Researcher: The target is a bacterial nucleotidyltransferase; the sequence shown may be only one domain of it. The binder is a minibinder of 65 residues.
Target sequence: MENKDIRWIQRLNNFKKAFEQLELGVEHVTESNVSLSDLEKEGLIQRFEYTQELAWLSIKDFYEYVGKTDIQGSKDAFQLAIKRGLIDVNHGGALMKSIQSRNKTVHTYNEETANEIFYEIIEEYYDAFLSLKNALEQQQKQRKL
Starting binder: MSEEEREERERELEVLMKQLDLAIIFLEDIYWMADSEEDLIRSLREHKPQFERLARQFERFIESQ

Backbone model:
Amino acid sequence: MENKDIRWIQRLNNFKKAFEQLELGVEHVTESNVSLSDLEKEGLIQRFEYTQELAWLSIKDFYEYVGKTDIQGSKDAFQLAIKRGLIDVNHGGALMKSIQSRNKTVHTYNEETANEIFYEIIEEYYDAFLSLKNALEQQQKQRKL
Amino acid sequence: MSEEEREERERELEVLMKQLDLAIIFLEDIYWMADSEEDLIRSLREHKPQFERLARQFERFIESQ
């Protein structure tokens, strides 16, 4: 079985592409200490939205590959990742919190919500996504995929 | 237009172009990874607000020129 045809590997690759753009945005803000325009801030939040969706789908596809599971949404995926030790409890907690933040950005977006989520991305969610990326990459390496 | 204003507009345009790239990556993920036509349509419907927001961001950028 070629690893490029494996569903969770394909999903992980897409997750990593979205995460890289989020990482660049976070690094720009933290290194430059420059105030972002509204559109730049919206862009960072949208990178978070795509990264968050692909994060839980990567977890879902991974656990379905290693065993039969019936993951029904992001909450199930993140809870299982915590339970089975893919992600430590602190980063897993941040991933769980990110569910509500993403729902807010999609359904009730406004300036106050955007500012709150922007800081949550920089302070909490970026590190949690990085931890997940590293964990799934380690699984890929261990399985020689 | 000041140099500072021109540089901000260039950064904003770059942001919009990157958002397009990400939207394409995400659409391809939805298309190729869907388990069925019903799953594909459900996923597209769930993300319709995100695509609409991107369109409005382009509109606002154009109108600010």
């Amino acid at each position: 079985m070629e690893n490029k045809d494996i569903r969770w590997i394909q999903r992980l690759n897409n997750f990593k592409k979205a995460f890289e753009q989020l990482e660049l945005g976070v690094e720009h803000v933290t290194e430059s200490n420059v105030s972002l325009s509204d559109l730049e801030k919206e862009g960072l939040i949208q990178r978070f939205e795509y990264t968050q969706e692909l994060a839980w789908l990567s977890i879902k596809d991974f656990y379905e590959y290693v065993g039969k599971t019936d993951i029904q949404g992001s909450k199930d995926a993140f809870q299982l990742a915590i339970k089975r030790g893919l992600i430590d409890v602190n980063h897993g907690g941040a991933l769980m919190k990110s569910i509500q933040s993403r729902n807010k950005t999609v359904h009730t977006y406004n300036e106050e919500t955007a500012n709150e989520i922007f800081y949550e991305i920089i302070e909490e969610y970026y590190d949690a996504f990085l931890s997940l990326k590293n964990a799934l990459e380690q699984q890929q390496k261990q399985r020689k995929l | 237009m000041s140099e500072e204003e021109r540089e901000e507009r260039e950064r904003e345009l770059e942001v919009l172009m990157k958002q397009l790239d990400l939207a394409i990556i995400f659409l391809e993920d939805i298309y190729w990874m869907a388990d069925s036509e019903e799953d594909l349509i459900r996923s597209l419907r769930e993300h319709k607000p995100q695509f609409e927001r991107l369109a409005r961001q382009f509109e606002r950028f154009i109108e600010s020129q």
How does the starting design sit?

Modeller: It lays two helices against the target, mostly over target helices and a loop around Ser37. On the binder's first helix, Leu22, Ile25 and Phe26 cover a patch that includes the target's Ala18, Asn14, Tyr50 and Leu54, while Arg11 and Asp29 form salt bridges with the target's Glu40 and Arg11. On the second helix, Arg53 and Arg60 pair with the target's Glu49 and Glu42. None of these binders has been made or tested: structures and binding effects alike are computed predictions.

Researcher: Take E12D, A23M and Q57R together. Binder Glu12 hydrogen-bonds to the target's Ser37 and packs on Leu39, Ala23 makes only slight contact with Tyr50, and Gln57 hydrogen-bonds to Glu42 and Gln46. Does this variant still hold onto the target as well as before?

Modeller: Yes, just as well, by prediction, so the starting design stays the best design so far. Asp12 keeps Leu39 but loses the Ser37 hydrogen bond, and Met23 adds little. Arg57 packs on the target's Leu39 and Glu42 and still bonds to Gln46. Gains and losses may cancel, but the three replacements can't be separated.

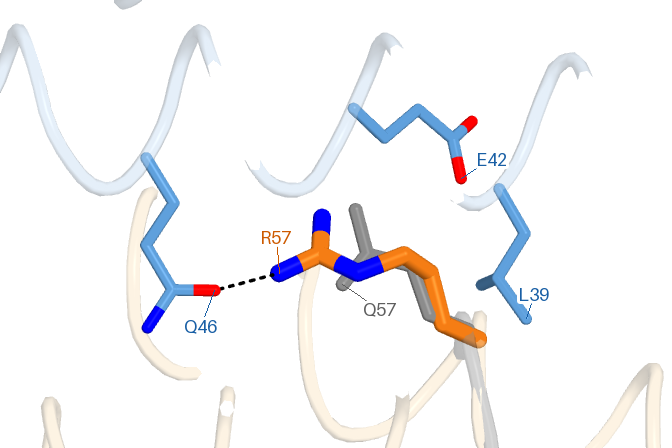
The Q57R replacement, old side chain gray and new one orange, beside the target's Leu39, Glu42 and Gln46 in blue. Each close-up shows one of several predicted models, with close polar atoms joined by dashes; only those that persist from model to model count as bonds in the text.

Researcher: Next, E8Q alone. Binder Glu8 sits near the start of the first helix and only grazes the target's Ser37. So if I introduce E8Q, does binding go down?

Modeller: No, it is predicted to go up, and this candidate becomes the best design so far. Gln8 now packs on the target's Ser37. Elsewhere, binder Glu46 no longer sits close to the target's Glu53, which carries the same charge. These are small shifts, and they don't fully explain the gain.

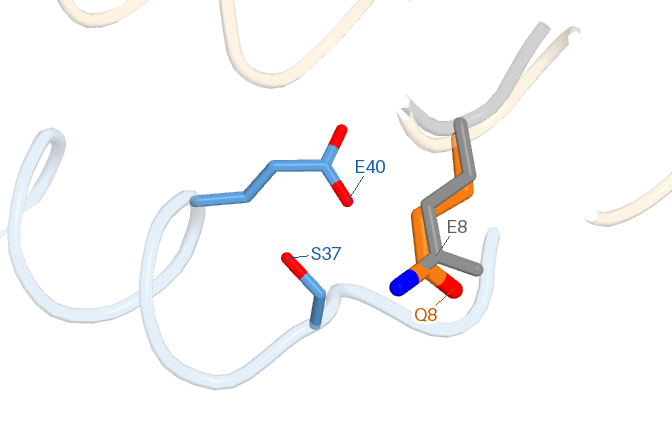
The E8Q replacement, with the target's Ser37 and Glu40.

Researcher: Now Q50I, on the second helix. Gln50 hydrogen-bonds to the target's Glu49. Could Q50I give the binder a tighter hold on the target?

Modeller: Yes, a tighter hold is predicted, and Q50I is carried forward. Ile50 gives up the hydrogen bond but packs on the target's Glu49, Tyr50 and Val106. A greasy side chain probably suits Tyr50 and Val106 better than a polar one does.

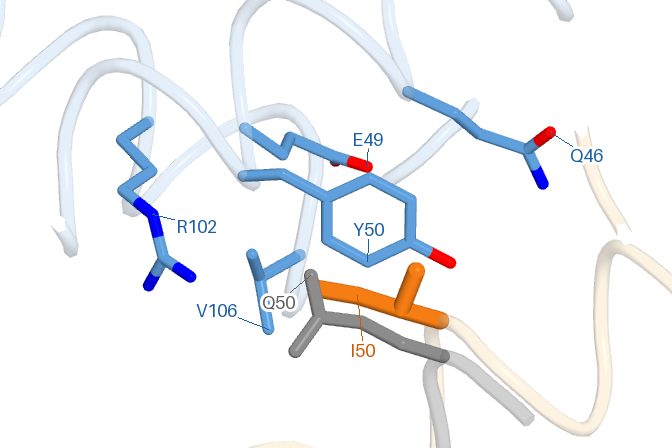
The Q50I replacement, with the target's Gln46, Glu49, Tyr50, Arg102 and Val106.

Researcher: Near the end of the second helix, Phe61 packs on the target's Leu39. In terms of binding, is the F61Y variant an improvement or a regression over the best design so far?

Modeller: Neither; it is predicted to perform on par, so Phe61 stays for now. Tyr61 also packs on the target's Leu39. Both side chains are aromatic and similar in size, which probably explains the small effect.

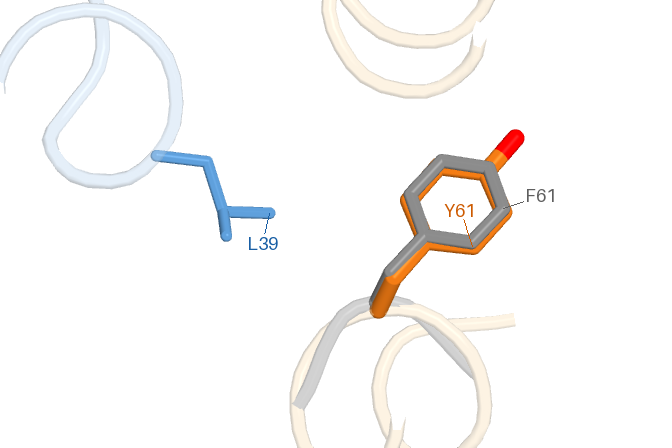
The F61Y replacement, with the target's Leu39.

Researcher: Arg53 has a salt bridge with the target's Glu49, a hydrogen bond to the backbone of Thr105, and packing on Tyr109. Does the R53W variant still hold on as well as before?

Modeller: No, it is predicted to hold on far less well, and Arg53 stays. Trp53 turns to other target residues, packing on Leu39, Glu42, Gly43 and Gln46 and hydrogen-bonding to Glu42. The likely cost is the positive charge that paired with Glu49.

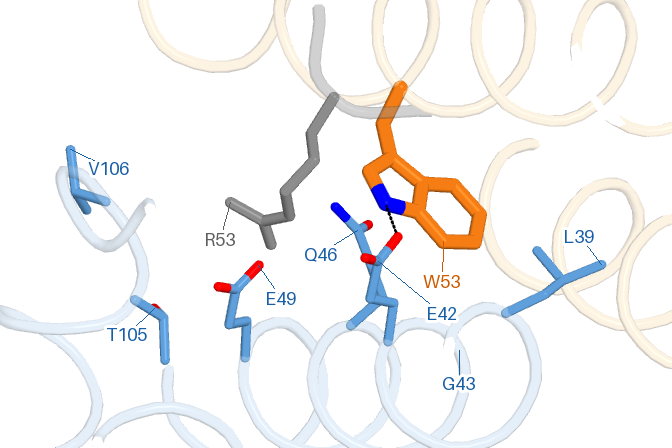
The R53W replacement, with the target's Leu39, Glu42, Gly43, Gln46, Glu49, Thr105 and Val106.

Researcher: What about going back at position 8? Gln8 packs on the target's Ser37. If I introduce Q8E, does the binding drop?

Modeller: No, it is predicted to hold steady, and Gln8 is kept. Glu8 packs on Ser37 too. So the earlier gain from Gln8 doesn't show up as a loss when it is reversed alongside Ile50; the preference at this position is uncertain.

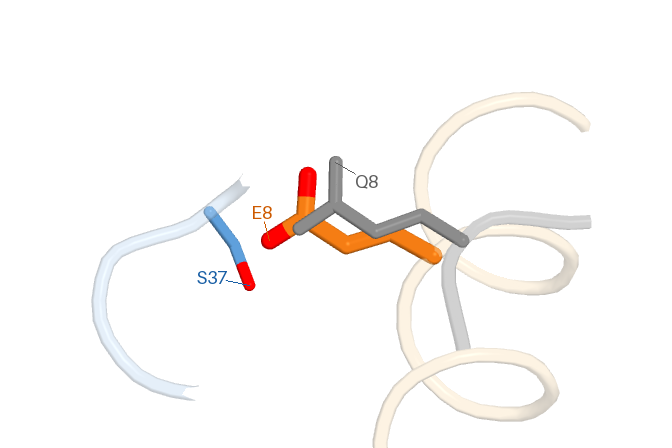
The Q8E replacement, with the target's Ser37.

Researcher: Ile25, in the middle of the first helix, packs on the target's Asn14 and Lys17. Could I25K tighten the hold?

Modeller: No, a looser hold is predicted, so Ile25 stays. Lys25 finds no steady contact on the target, and binder Arg11 also loses its salt bridge with the target's Glu40. A second positive charge near the target's Lys17 is probably unwelcome.

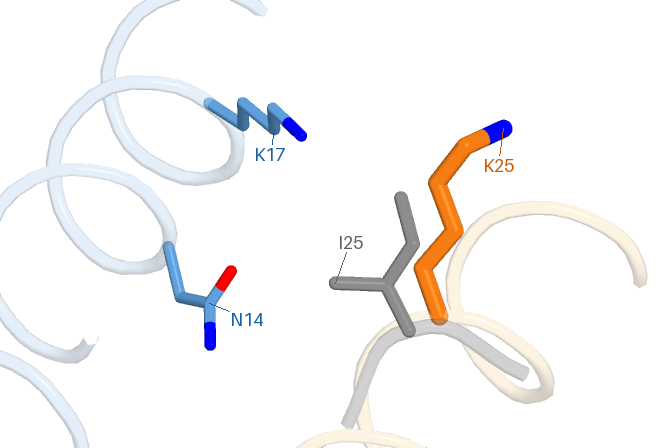
The I25K replacement, with the target's Asn14 and Lys17.

Researcher: Three together: K18H, R53M and Q57W. Lys18 packs on the target's Gln21; Arg53 has its contacts with Glu49, Thr105 and Tyr109; Gln57 packs on Glu42 and hydrogen-bonds to Glu42 and Gln46. Improvement or regression?

Modeller: A large regression, by prediction; none of the three is kept. His18 hydrogen-bonds to the target's Arg47. Met53 packs on Gln46 and Glu49, and Trp57 packs on Leu39 and Glu42. Met53 can't form the salt bridge with Glu49, a likely part of the cost, but the three effects can't be split.

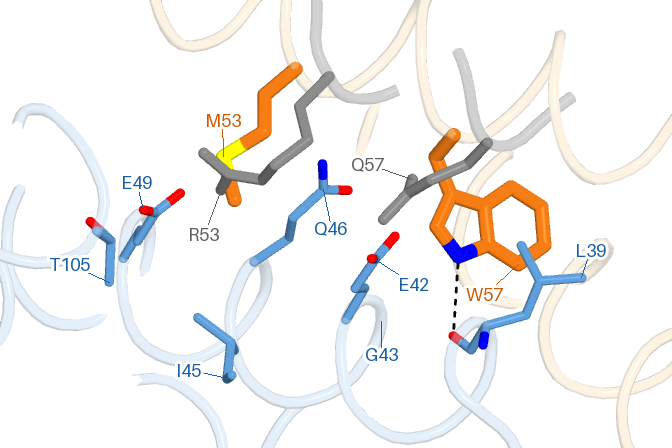
The R53M and Q57W replacements, with the target's Leu39, Glu42, Gly43, Ile45, Gln46, Glu49 and Thr105.

Researcher: Another set: D29L, I50L and L54H. Asp29 has a salt bridge with the target's Arg11, a hydrogen bond to Asn14, and packing on Leu54. Ile50 packs on Glu49, Tyr50 and Val106, and Leu54 only brushes Gln46. Does this candidate hold on as well?

Modeller: No, it is predicted to be far worse, and the best design so far is unchanged. The model no longer places this binder with confidence, so its new contacts can't be interpreted. Leu29 does remove the charge that paired with the target's Arg11, but the blame can't be assigned to one replacement.

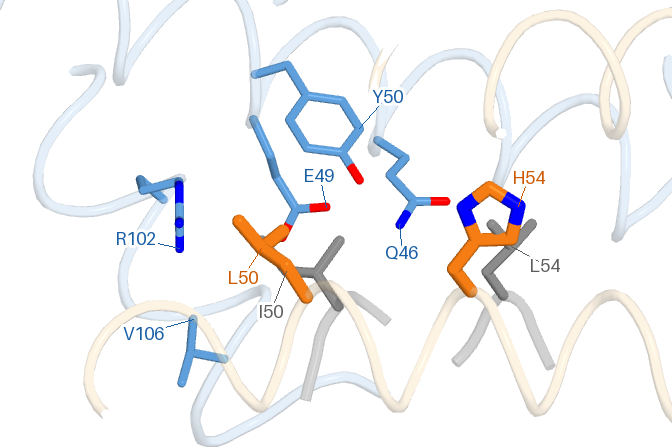
The I50L and L54H replacements, with the target's Gln46, Glu49, Tyr50, Arg102 and Val106.

Researcher: Gln57 alone, then, with its packing on the target's Glu42 and hydrogen bonds to Glu42 and Gln46. If I introduce Q57N, does binding go down?

Modeller: Yes, it is predicted to drop, so Gln57 stays. Asn57 still packs on Glu42 but makes neither hydrogen bond. Its side chain is shorter, and probably reaches less well.

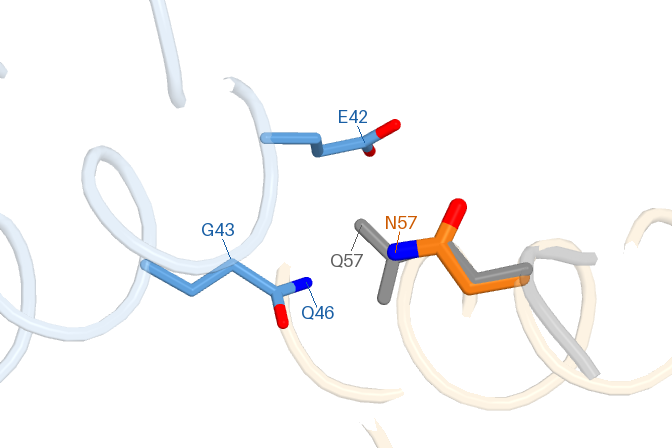
The Q57N replacement, with the target's Glu42, Gly43 and Gln46.

Researcher: Back to position 50, where Ile50 packs on the target's Glu49, Tyr50 and Val106. Could I50H give a tighter hold?

Modeller: No, a much looser one is predicted, and Ile50 is kept. His50 hydrogen-bonds to Glu49 and still packs on Glu49 and Tyr50, but contact with Val106 is gone. A polar ring is probably a poor match for that greasy neighbor.

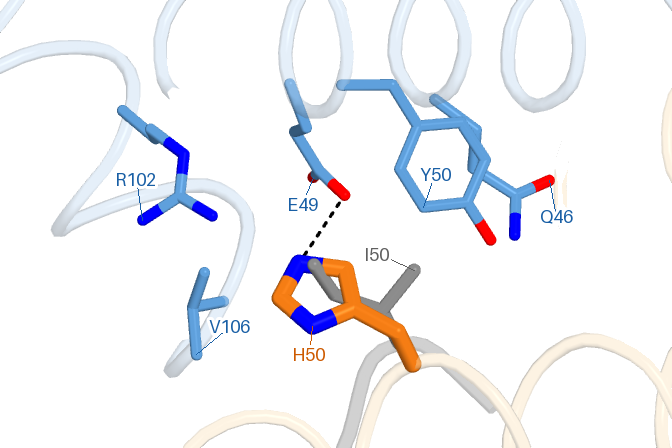
The I50H replacement, with the target's Gln46, Glu49, Tyr50, Arg102 and Val106.

Researcher: Now Q19N, E46K and F61Y together. Gln19 packs on the target's Gly43 and hydrogen-bonds to Gln46 and Arg47. Glu46 scarcely meets Val106, and Phe61 packs on Leu39. Improvement or regression?

Modeller: An improvement, by prediction, and all three are carried forward. Asn19 hydrogen-bonds to Arg47 and to the backbone of Gly43. Lys46 forms a salt bridge with the target's Glu53, an opposite charge, which probably helps. Tyr61 stays on Leu39, and F61Y alone was neutral. The gain can't be divided between Q19N and E46K.

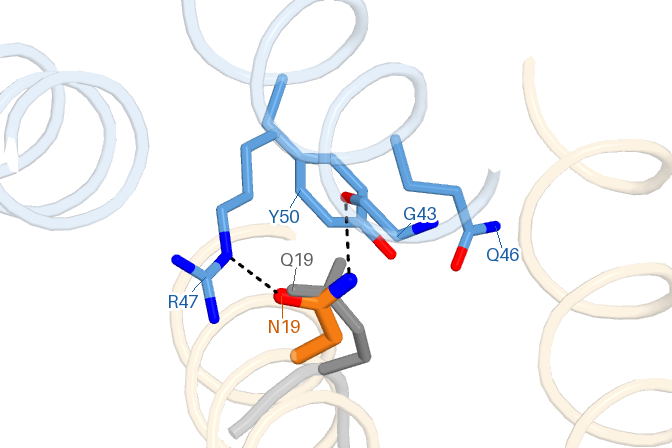
The Q19N replacement, with the target's Gly43, Gln46, Arg47 and Tyr50.

Researcher: On that design, F26V, L54H and Q57E. Phe26 packs on the target's Tyr50, Glu53 and Leu54; Leu54 grazes Gln46; Gln57 packs on Leu39 and Glu42 and hydrogen-bonds to Glu42. Does the variant hold on as well?

Modeller: Yes, about as well, by prediction, so the best design so far stays as it is. Val26 keeps only Tyr50, His54 packs on Gln46, and Glu57 sits near the target's Glu42, a like charge. The contacts don't show why these changes balance out.

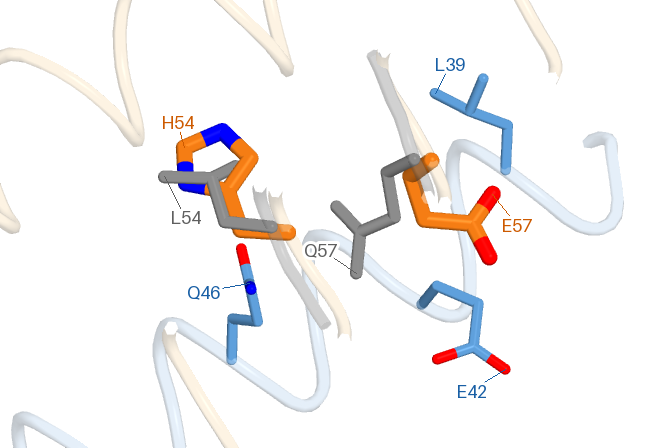
The Q57E and L54H replacements, with the target's Leu39, Glu42 and Gln46.

Researcher: Next, D29Q, Q57F and R60N. Asp29 has its salt bridge with the target's Arg11 and hydrogen bond to Asn14, Gln57 has its Leu39 and Glu42 contacts, and Arg60 has a salt bridge with Glu42. Does binding go down?

Modeller: Yes, it is predicted to drop, and none is kept. Gln29 and Asn60 hydrogen-bond to the target's Arg11 and Glu42, while Phe57 packs on Leu39, Glu42 and Gln46. Two salt bridges have become neutral contacts, a likely cause, though the set can't be untangled.

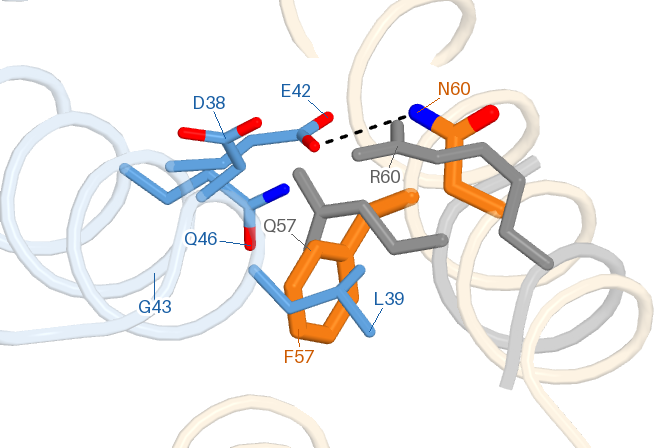
The Q57F and R60N replacements, with the target's Asp38, Leu39, Glu42, Gly43 and Gln46.

Researcher: And H47R, P49Y and R53H? His47 hydrogen-bonds to the target's Glu53 and Arg102, Pro49 packs on Val106, and Arg53 has its Glu49, Thr105 and Tyr109 contacts. Could they tighten the hold?

Modeller: No, a looser hold is predicted, and the three are dropped. Arg47 gains a salt bridge with Glu53, but Lys46 loses its own with that residue. Tyr49 packs on Glu49 and Val106. His53 hydrogen-bonds to Glu49 and the Thr105 backbone, without the salt bridge. Swapping one charge pair for another may bring little, but no single replacement can be blamed.

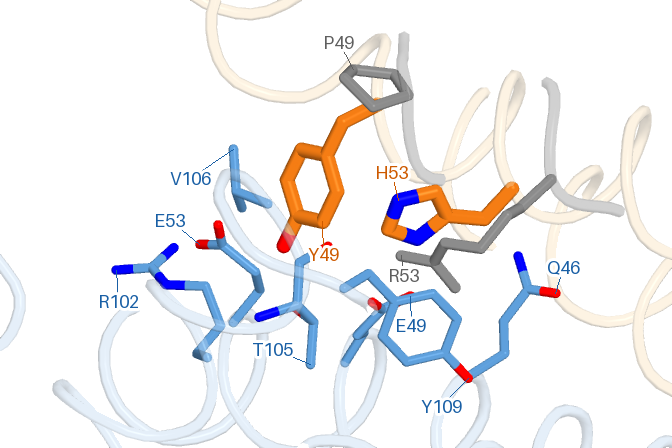
The R53H and P49Y replacements, with the target's Gln46, Glu49, Glu53, Arg102, Thr105, Val106 and Tyr109.

Researcher: Last, F26Y alone. Phe26 packs on the target's Tyr50, Glu53 and Leu54. Is it an improvement or a regression?

Modeller: A large regression, by prediction, so Phe26 stays. Tyr26 packs on the same three residues, so its own contacts don't explain the result. Binder Arg11 does lose its salt bridge with the target's Glu40, which may be part of it.

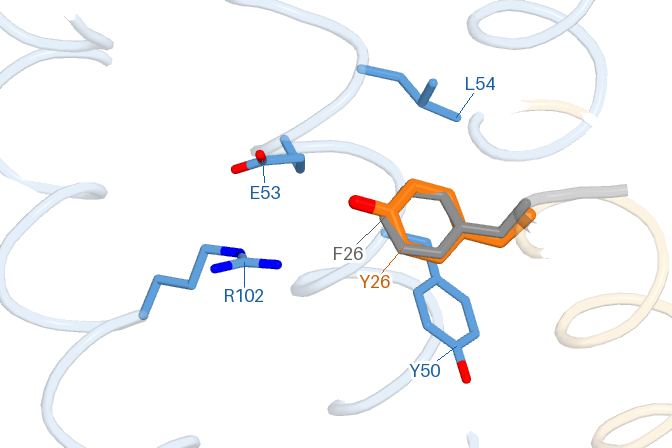
The F26Y replacement, with the target's Tyr50, Glu53, Leu54 and Arg102.

Researcher: So which design ends up on top?

Modeller: The one carrying E8Q, Q50I, Q19N, E46K and F61Y, predicted to bind far better than the start.
Final binder: MSEEEREQRERELEVLMKNLDLAIIFLEDIYWMADSEEDLIRSLRKHKPIFERLARQFERYIESQ

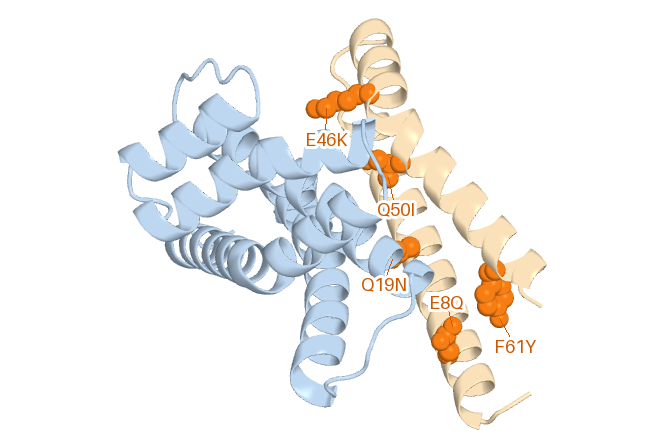
The whole final complex, target pale blue and binder pale orange, with the side chains that differ from the start as orange spheres.

Researcher: What does this target want from a binder?

Modeller: The predictions favor a greasy core with charge pairs around it. Position 50 wants isoleucine, against the target's Tyr50 and Val106; glutamine is weaker and histidine much weaker. Position 25 also wants a greasy side chain, not lysine beside the target's Lys17. At 26, phenylalanine is the safe choice: tyrosine alone is costly, while valine passed only in a mixed set.

For charge, keep arginine at 53 facing Glu49, since tryptophan alone does badly and every set that replaced it did worse. Asp29 opposite Arg11 and Arg60 opposite Glu42 look worth keeping, though they were only changed in sets. Lysine at 46 can pair with Glu53, but its share of the gain is unproven, as is that of asparagine at 19.

At 57, glutamine is favored over the shorter asparagine; arginine and glutamate broke even only in company. Position 61 accepts either phenylalanine or tyrosine against Leu39, and position 8 is tolerant. Above all, avoid putting polar groups against Val106 or giving up the charge pair with Glu49.